Side-chain swaps in a minibinder against a Paenibacillus iron-sulfur cluster biosynthesis family protein

The starting design is an 84-residue helical minibinder that rests mainly its first and fourth helices against an iron-sulfur cluster biosynthesis family protein from Paenibacillus. All structures and outcomes here are computed predictions, untested by experiment.

Target: MTLTSSASEQLAKRLGGHPGTLRLVYDSEGCGCAVDGVAALWITGAPENGDVSVADGPPAGIWIDPRQLIFFEDNVKLDYREHARSFRLYSDNQIYSGSLSVIDRRPAPIV

Starting design: SNLKKEMMINLIRKFSKKLSDKKVEELADALVNAPESEIEEMAEAIYEAAKEEYIGKGMSKDELMSIKKELFREFKRAWRRLQQ

Modelled complex:
């Protein structure tokens, strides 16, 4: 998995200067479709036990549950399109998402 | 390995929500152990088993053909990945 410089810059903004890691997920339950699931990125505090790395960043490592690797090709690219204000997840063969959700699941800072 | 079987279970479940857990497990185990020459036949069997779910949802002939094409592509790619 590779990130463009625009994707890396936008993810750094989403991290907000706080520590975090990224998780690529394939959510088949949120879709309700017979065939399709929905890819998303989660911002988390740390990788889950058993997760494997698919990118080093910058700004942070991207991890995945190895059981979900089957849903993605080896050479997936993440881009951020400024004009559309959206992330695109794609390969040479297909678009996984033209508007990839990035969901911050880190606990809110506590005073 | 158990991971390879779980990955194939996930892929079968992408295409079929109504196949029993036992059937999905049997298909996944068979796919992990299959030679390359059997992959297309097994993918077709999975498609035929899942096709009634799509017909029941009112999918057109064009949609069914698109799903079949996607299913074959993804199972061939998946099998090739598991050889690494």
């Amino acid at each position: 998995m590779t990130l463009t410089s625009s994707a890396s810059e936008q993810l750094a903004k989403r991290l907000g200067g706080h520590p975090g890691t990224l998780r690529l997920v394939y959510d088949s339950e949120g879709c309700g479709c017979a065939v399709d699931g929905v890819a998303a990125l989660w911002i988390t505090g740390a990788p889950e036990n058993g997760d494997v790395s698919v990118a080093d960043g910058p700004p942070a490592g991207i991890w995945i549950d190895p059981r979900q690797l089957i849903f993605f090709e080896d050479n997936v690219k993440l881009d951020y399109r400024e004009h559309a204000r959206s992330f695109r997840l794609y390969s040479d063969n297909q678009i996984y998402s033209g508007s990839l959700s990035v969901i911050d699941r880190r606990p809110a800072p506590i005073v | 390995s158990n991971l390879k079987k779980e990955m194939m279970i996930n892929l079968i479940r992408k295409f079929s929500k109504k196949l029993s857990d036992k059937k999905v497990e049997e298909l996944a185990d068979a796919l992990v152990n299959a030679p390359e020459s059997e992959i297309e036949e097994m993918a077709e069997a999975i498609y035929e088993a899942a096709k009634e779910e799509y017909i029941g949802k009112g999918m057109s002939k064009d949609e069914l053909m698109s799903i079949k094409k996607e299913l074959f592509r993804e199972f061939k790619r998946a099998w090739r990945r598991l050889q690494q």

The binder's Met7, Leu11 and Ala78 gather around target Ile70, while its Phe15 and Ile67 meet target Val35 in a loop. Binder Arg81 hydrogen-bonds to the backbone of target Leu69 and Phe72 and forms a salt bridge with target Asp74. Below, residues are the binder's unless assigned to the target.

1. Should I prioritize a design that swaps asparagine 10 to methionine, glutamate 74 to asparagine and alanine 78 to asparagine? Result: No particular reason; predicted binding is about unchanged, and the start stays the best design so far. Met10 gives up a hydrogen bond to the backbone of target Arg67 and instead lies against target Arg67, Ile70 and Phe71. Asn78 adds a hydrogen bond to the backbone of target Ile70, which Asn74 only grazes. Glu6 loses target Arg67 and Met7 loses target Leu69, so gains and losses may cancel.

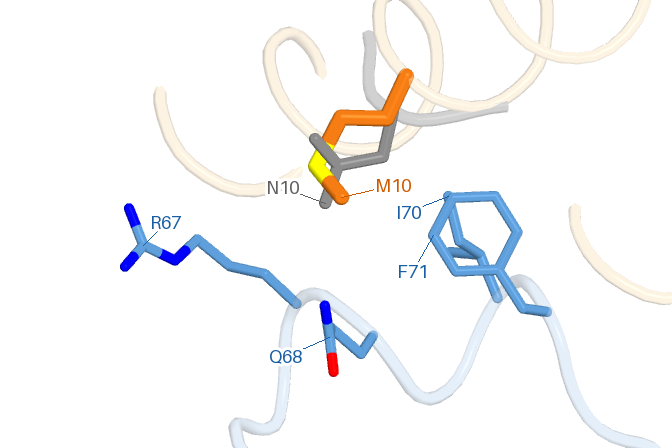
Asparagine 10 to methionine, with the old side chain gray, the new one orange, and target Arg67, Gln68, Ile70 and Phe71 blue. Dashes in these pictures mark polar contacts in a single prediction; only those that persist from model to model count as bonds in the text.

2. How does swapping tyrosine 54 to glutamate, lysine 57 to alanine and arginine 81 to serine compare with the best design so far? Result: It falls far short in predicted affinity. Tyr54 and, faintly, Lys57 originally touch target Ala34, but the variant cannot be placed reliably. Serine is probably too short to replace Arg81's polar bonds, and glutamate may suit the nonpolar contact poorly.

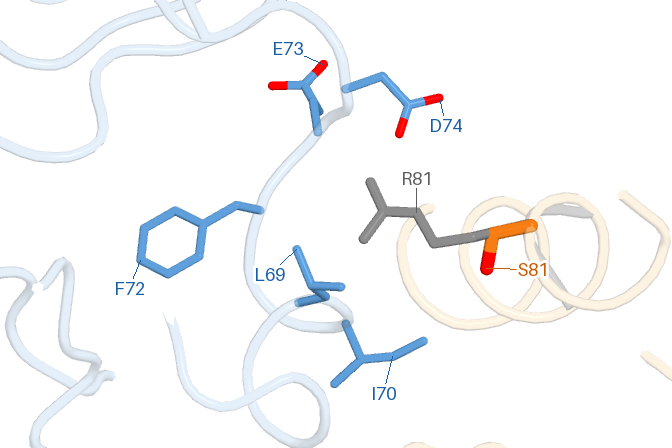
Arginine 81 to serine, overlaid on the earlier pose beside target Leu69, Phe72 and Asp74.

3. Does swapping leucine 3 to phenylalanine, leucine 11 to methionine and glutamate 70 to aspartate weaken the binder? Result: Yes, it is predicted to be weaker. In the start, Leu3 meets target Pro66 and Arg67, Leu11 meets target Ile70, and Glu70 brushes target Val35. The new contacts are uncertain, but reshaping the leucines may spoil the first helix's fit.

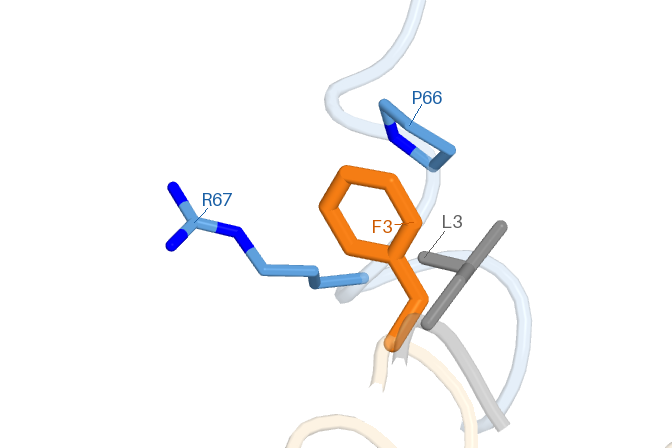
Leucine 3 to phenylalanine beside target Pro66 and Arg67.

4. Is swapping glutamate 6 to tryptophan, asparagine 10 to threonine and tyrosine 54 to phenylalanine worth prioritizing? Result: No; predicted binding falls sharply, and no dependable pose emerges. Glu6 and Asn10 originally engage target Arg67, and Tyr54 meets target Ala34. Threonine may lose Asn10's hydrogen bond without supplying methionine's packing, though the other swaps could matter as much.

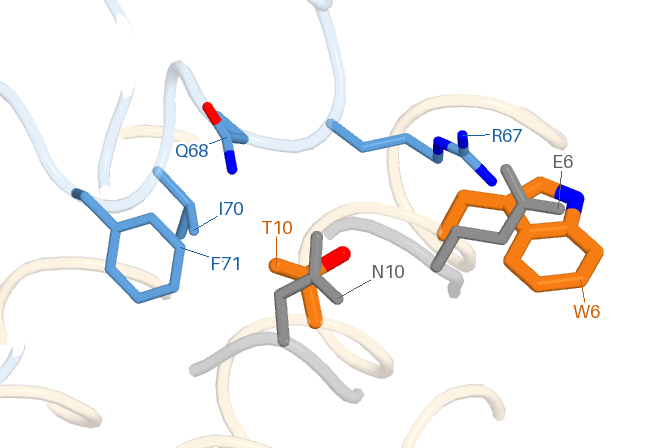
Asparagine 10 to threonine and glutamate 6 to tryptophan near target Arg67, Ile70 and Phe71.

5. How does a design fare with arginine 73 to proline, alanine 78 to serine and glutamine 84 to leucine? Result: Its predicted affinity falls short of the best design so far, and its placement is unclear. Beforehand, Ala78 sits against target Ile70, while Arg73 and Gln84 skim target Gln94 and Asp74, respectively. Proline interrupts helical hydrogen bonding and may distort the fourth helix.

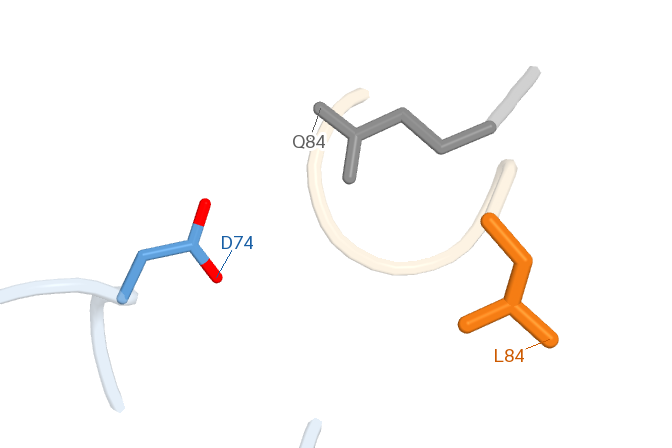
Glutamine 84 to leucine, overlaid on the earlier pose beside target Asp74.

6. Does swapping asparagine 10 to methionine, glutamate 70 to lysine and alanine 78 to asparagine weaken the binder? Result: No, it is predicted to be stronger, and all three swaps carry forward in the new best design so far. Met10 and Asn78 repeat their contacts from design 1. Lys70 settles against target Val35 and forms a salt bridge with target Asp36, although Met7 loses target Leu69 and Tyr54 loses target Ala34. The charge reversal plausibly helps, but design 1 also differs at position 74, so the comparison does not isolate it.

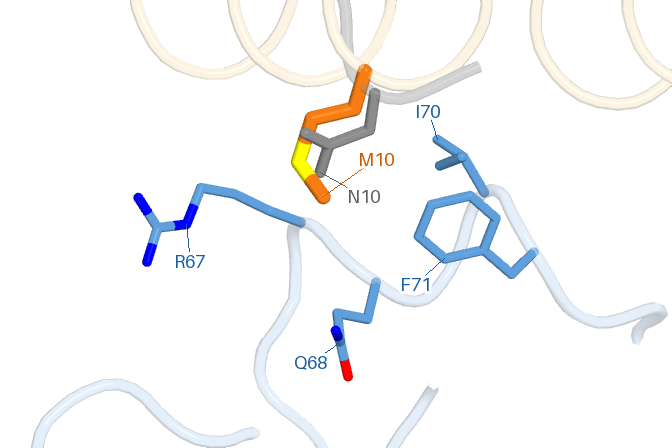
Asparagine 10 to methionine among target Arg67, Gln68, Ile70 and Phe71.

7. Should I prioritize swapping lysine 57 to leucine, aspartate 62 to glutamate and glutamate 74 to asparagine? Result: No; computed binding drops far below the best design so far. Lys57 only grazes target Ala34 beforehand, and neither acidic residue has a steady target partner. With the new pose unresolved, the contacts do not explain the loss.

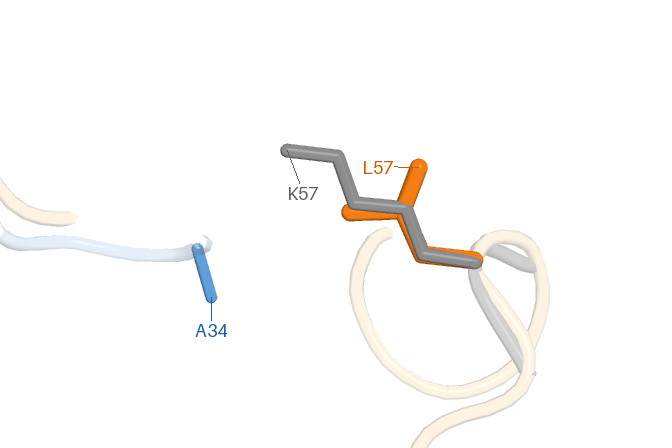
Lysine 57 to leucine, overlaid on the earlier pose near target Ala34.

8. How does swapping phenylalanine 15 to tryptophan, lysine 17 to methionine and arginine 73 to asparagine compare with the best design so far? Result: It falls short in predicted affinity and has no trustworthy pose. Lys17 and Arg73 originally just brush target Ser28 and Gln94, respectively, whereas Phe15 rests on target Val35. Tryptophan may be too bulky there.

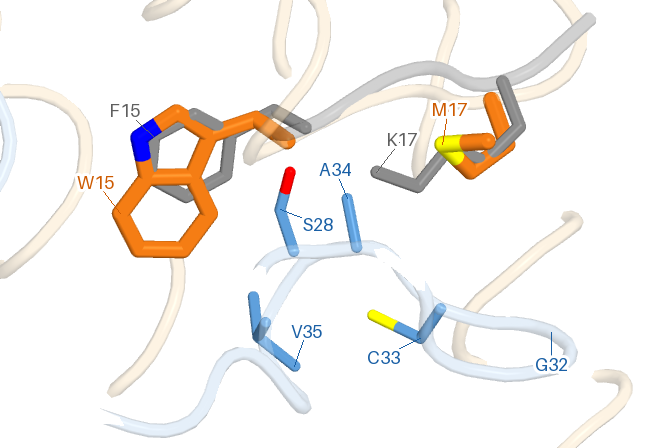
Phenylalanine 15 to tryptophan and lysine 17 to methionine near target Ser28, Ala34 and Val35.

9. Does swapping alanine 50 to valine, isoleucine 67 to asparagine and glutamate 74 to asparagine weaken the binder? Result: Yes, it is predicted to be much weaker. Of the replaced residues, only Ile67 steadily touches the target, at Val35. The new arrangement is uncertain, but a polar amide is probably a poor partner for that valine.

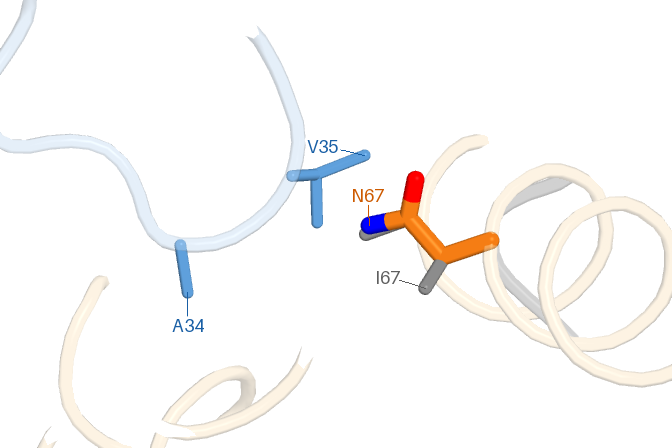
Isoleucine 67 to asparagine beside target Ala34 and Val35.

10. Does a design with lysine 57 to leucine, isoleucine 67 to asparagine and glutamate 74 to asparagine deserve priority? Result: No; expected binding falls steeply, with no reliable placement. Losing Ile67's nonpolar contact with target Val35 may again hurt. However, design 7 shares the other two swaps and fares badly with Ile67 intact.

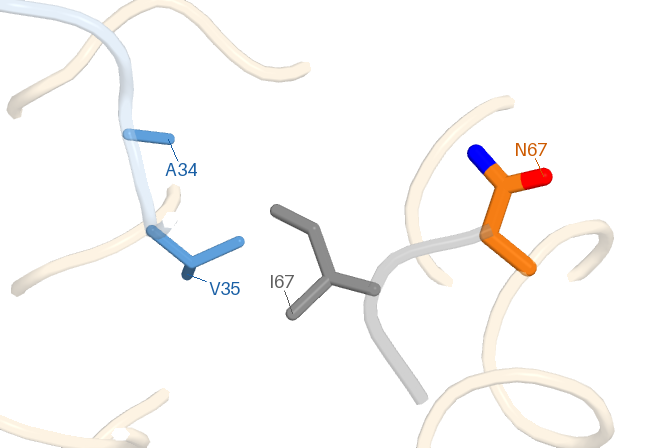
Isoleucine 67 to asparagine, overlaid on the earlier pose beside target Ala34 and Val35.

11. Where does swapping lysine 17 to proline, isoleucine 67 to asparagine and glutamate 74 to asparagine leave the binder? Result: Far short of the best design so far in predicted affinity. Its contacts cannot be read with confidence. Target Val35 again loses its isoleucine partner, and proline may constrain the binder loop near target Ser28.

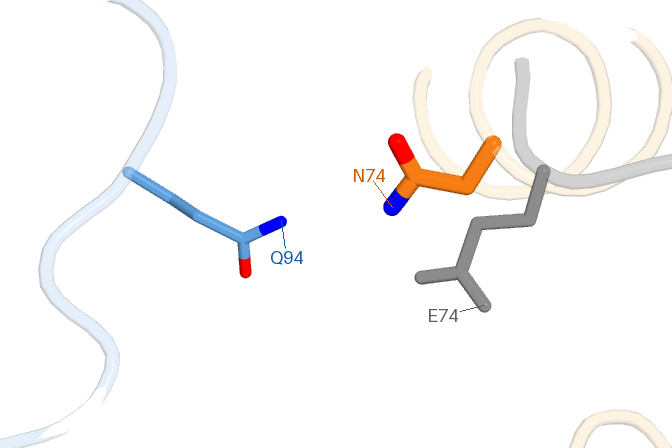
Glutamate 74 to asparagine, overlaid on the earlier pose with target Gln94.

12. Does swapping glutamate 38 to lysine, alanine 50 to valine and serine 66 to lysine weaken the binder? Result: No, predicted binding is about the same, and the swaps are not kept. None of these positions steadily touches the target before or after. Val50 therefore looks a less likely cause of the loss in design 9.

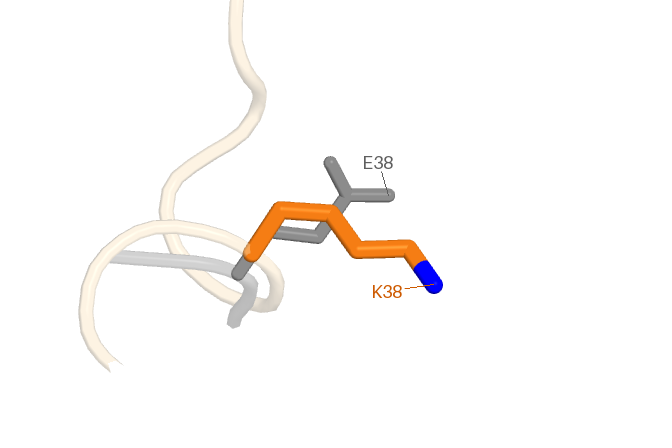
Glutamate 38 to lysine, with no target residue near enough to draw.

13. Should I prioritize swapping leucine 3 to tryptophan, methionine 7 to leucine and leucine 11 to phenylalanine? Result: No; predicted binding falls greatly, leaving the pose in doubt. In the best design so far, Leu3 skims target Arg67, while Met7 and Leu11 press against target Ile70. Added branching and larger rings may crowd this patch.

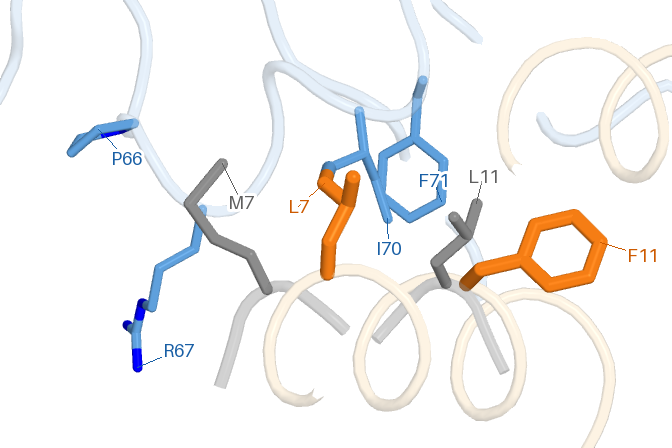
Methionine 7 to leucine and leucine 11 to phenylalanine near target Pro66, Arg67, Ile70 and Phe71.

14. How does swapping lysine 14 to arginine, lysine 70 to arginine and arginine 77 to asparagine compare with the best design so far? Result: It falls far short in modelled affinity, without a settled pose. Beforehand, Lys14 lies against target Val35 and Phe71, and Lys70 pairs with target Asp36. Arg77 hydrogen-bonds to the backbone of target Ile70 and touches target Glu73. Arginine keeps lysine's charge but its broader tip may not fit, while Asn77 may lack reach.

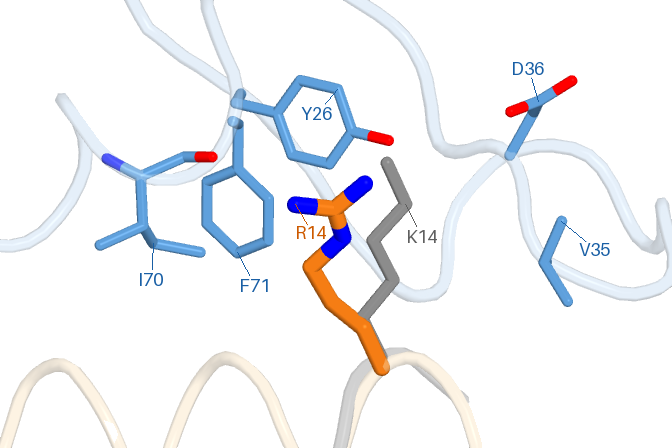
Lysine 14 to arginine, overlaid on the earlier pose near target Tyr26, Val35, Asp36 and Phe71.

15. Does swapping lysine 17 to proline, glutamate 38 to lysine and arginine 81 to lysine weaken the binder? Result: Yes, it is predicted to be far weaker, and its position is uncertain. Lysine may be unable to span target Leu69, Phe72 and Asp74 as Arg81's forked tip does. Pro17, replacing a light contact with target Ser28, is also suspect, whereas Lys38 appears tolerated in design 12.

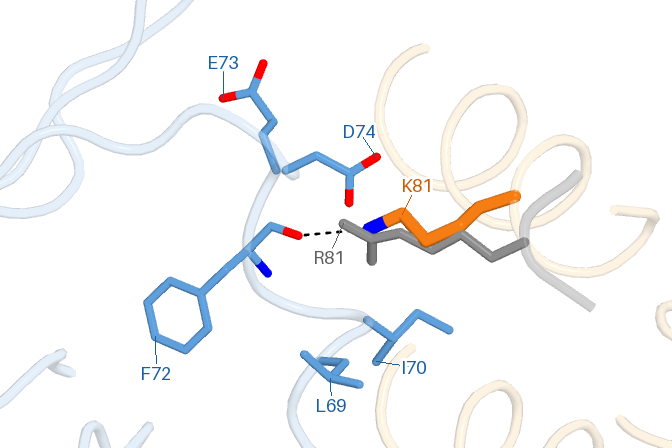
Arginine 81 to lysine beside target Leu69, Phe72 and Asp74.

16. Should I prioritize swapping glutamate 53 to aspartate, lysine 68 to isoleucine and glutamate 74 to asparagine? Result: Yes; predicted binding rises greatly, and all three swaps are kept. The pose shifts, and Asn74, unlike the unengaged glutamate, hydrogen-bonds to the backbone of target Ile70 and nestles against target Ile70, Phe72 and Glu73. Lys14 gains a hydrogen bond to the backbone of target Val35, Met59 reaches that valine, and Leu71 meets target Phe71. Lys70 loses target Val35 and Asp36, and Arg77 loses its backbone bond. A neutral amide may suit the neighborhood of acidic target Glu73, yet Asn74 also appears in designs that tie or lose. Asp53 and Ile68 may thus contribute indirectly, though neither position steadily touches the target.

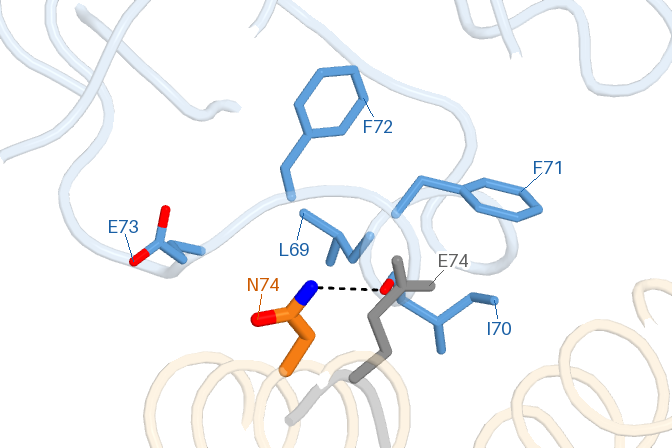
Glutamate 74 to asparagine near target Ile70, Phe72 and Glu73, with the old binder overlaid on the new pose.

Design 16, which includes the swaps from design 6, is the best overall. It has a confidently modelled interface and is predicted to bind far better than the start.

Final design: SNLKKEMMIMLIRKFSKKLSDKKVEELADALVNAPESEIEEMAEAIYEAAKEDYIGKGMSKDELMSIIKKLFRNFKRNWRRLQQ

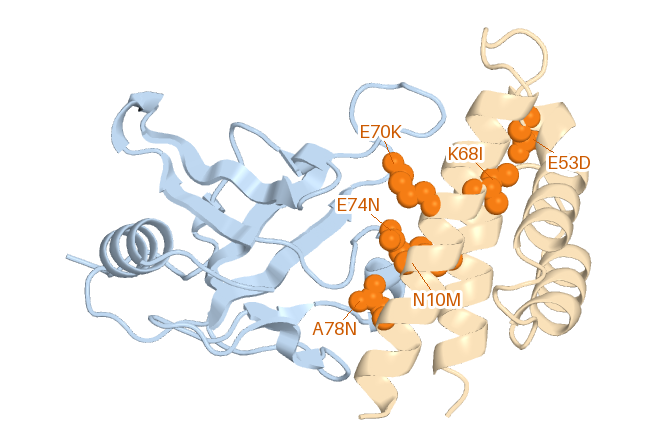
The final complex, with the target pale blue, the binder pale orange and side chains that differ from the start as orange spheres.

The predictions favor nonpolar cover for two target patches. The binder's Met7, Met10, Leu11, Leu71 and Phe75 surround target Ile70, with Met10 and Leu71 also reaching target Phe71, while its Phe15, Tyr54, Met59 and Ile67 enclose target Val35. They also favor side chains that hydrogen-bond to exposed target backbone: Lys14 to target Ser28, Val35 and Asp36, Asn74 to target Ile70, Asn78 to target Leu69 and Phe72, and Arg81 to target Asp74.

Because the swaps come in groups, advice on any one position is tentative. The predictions lean against larger aromatics at binder positions 3, 11 and 15, a polar residue at 67, proline at 17 or 73, and replacing Lys14 or Arg81, even with a side chain of the same charge.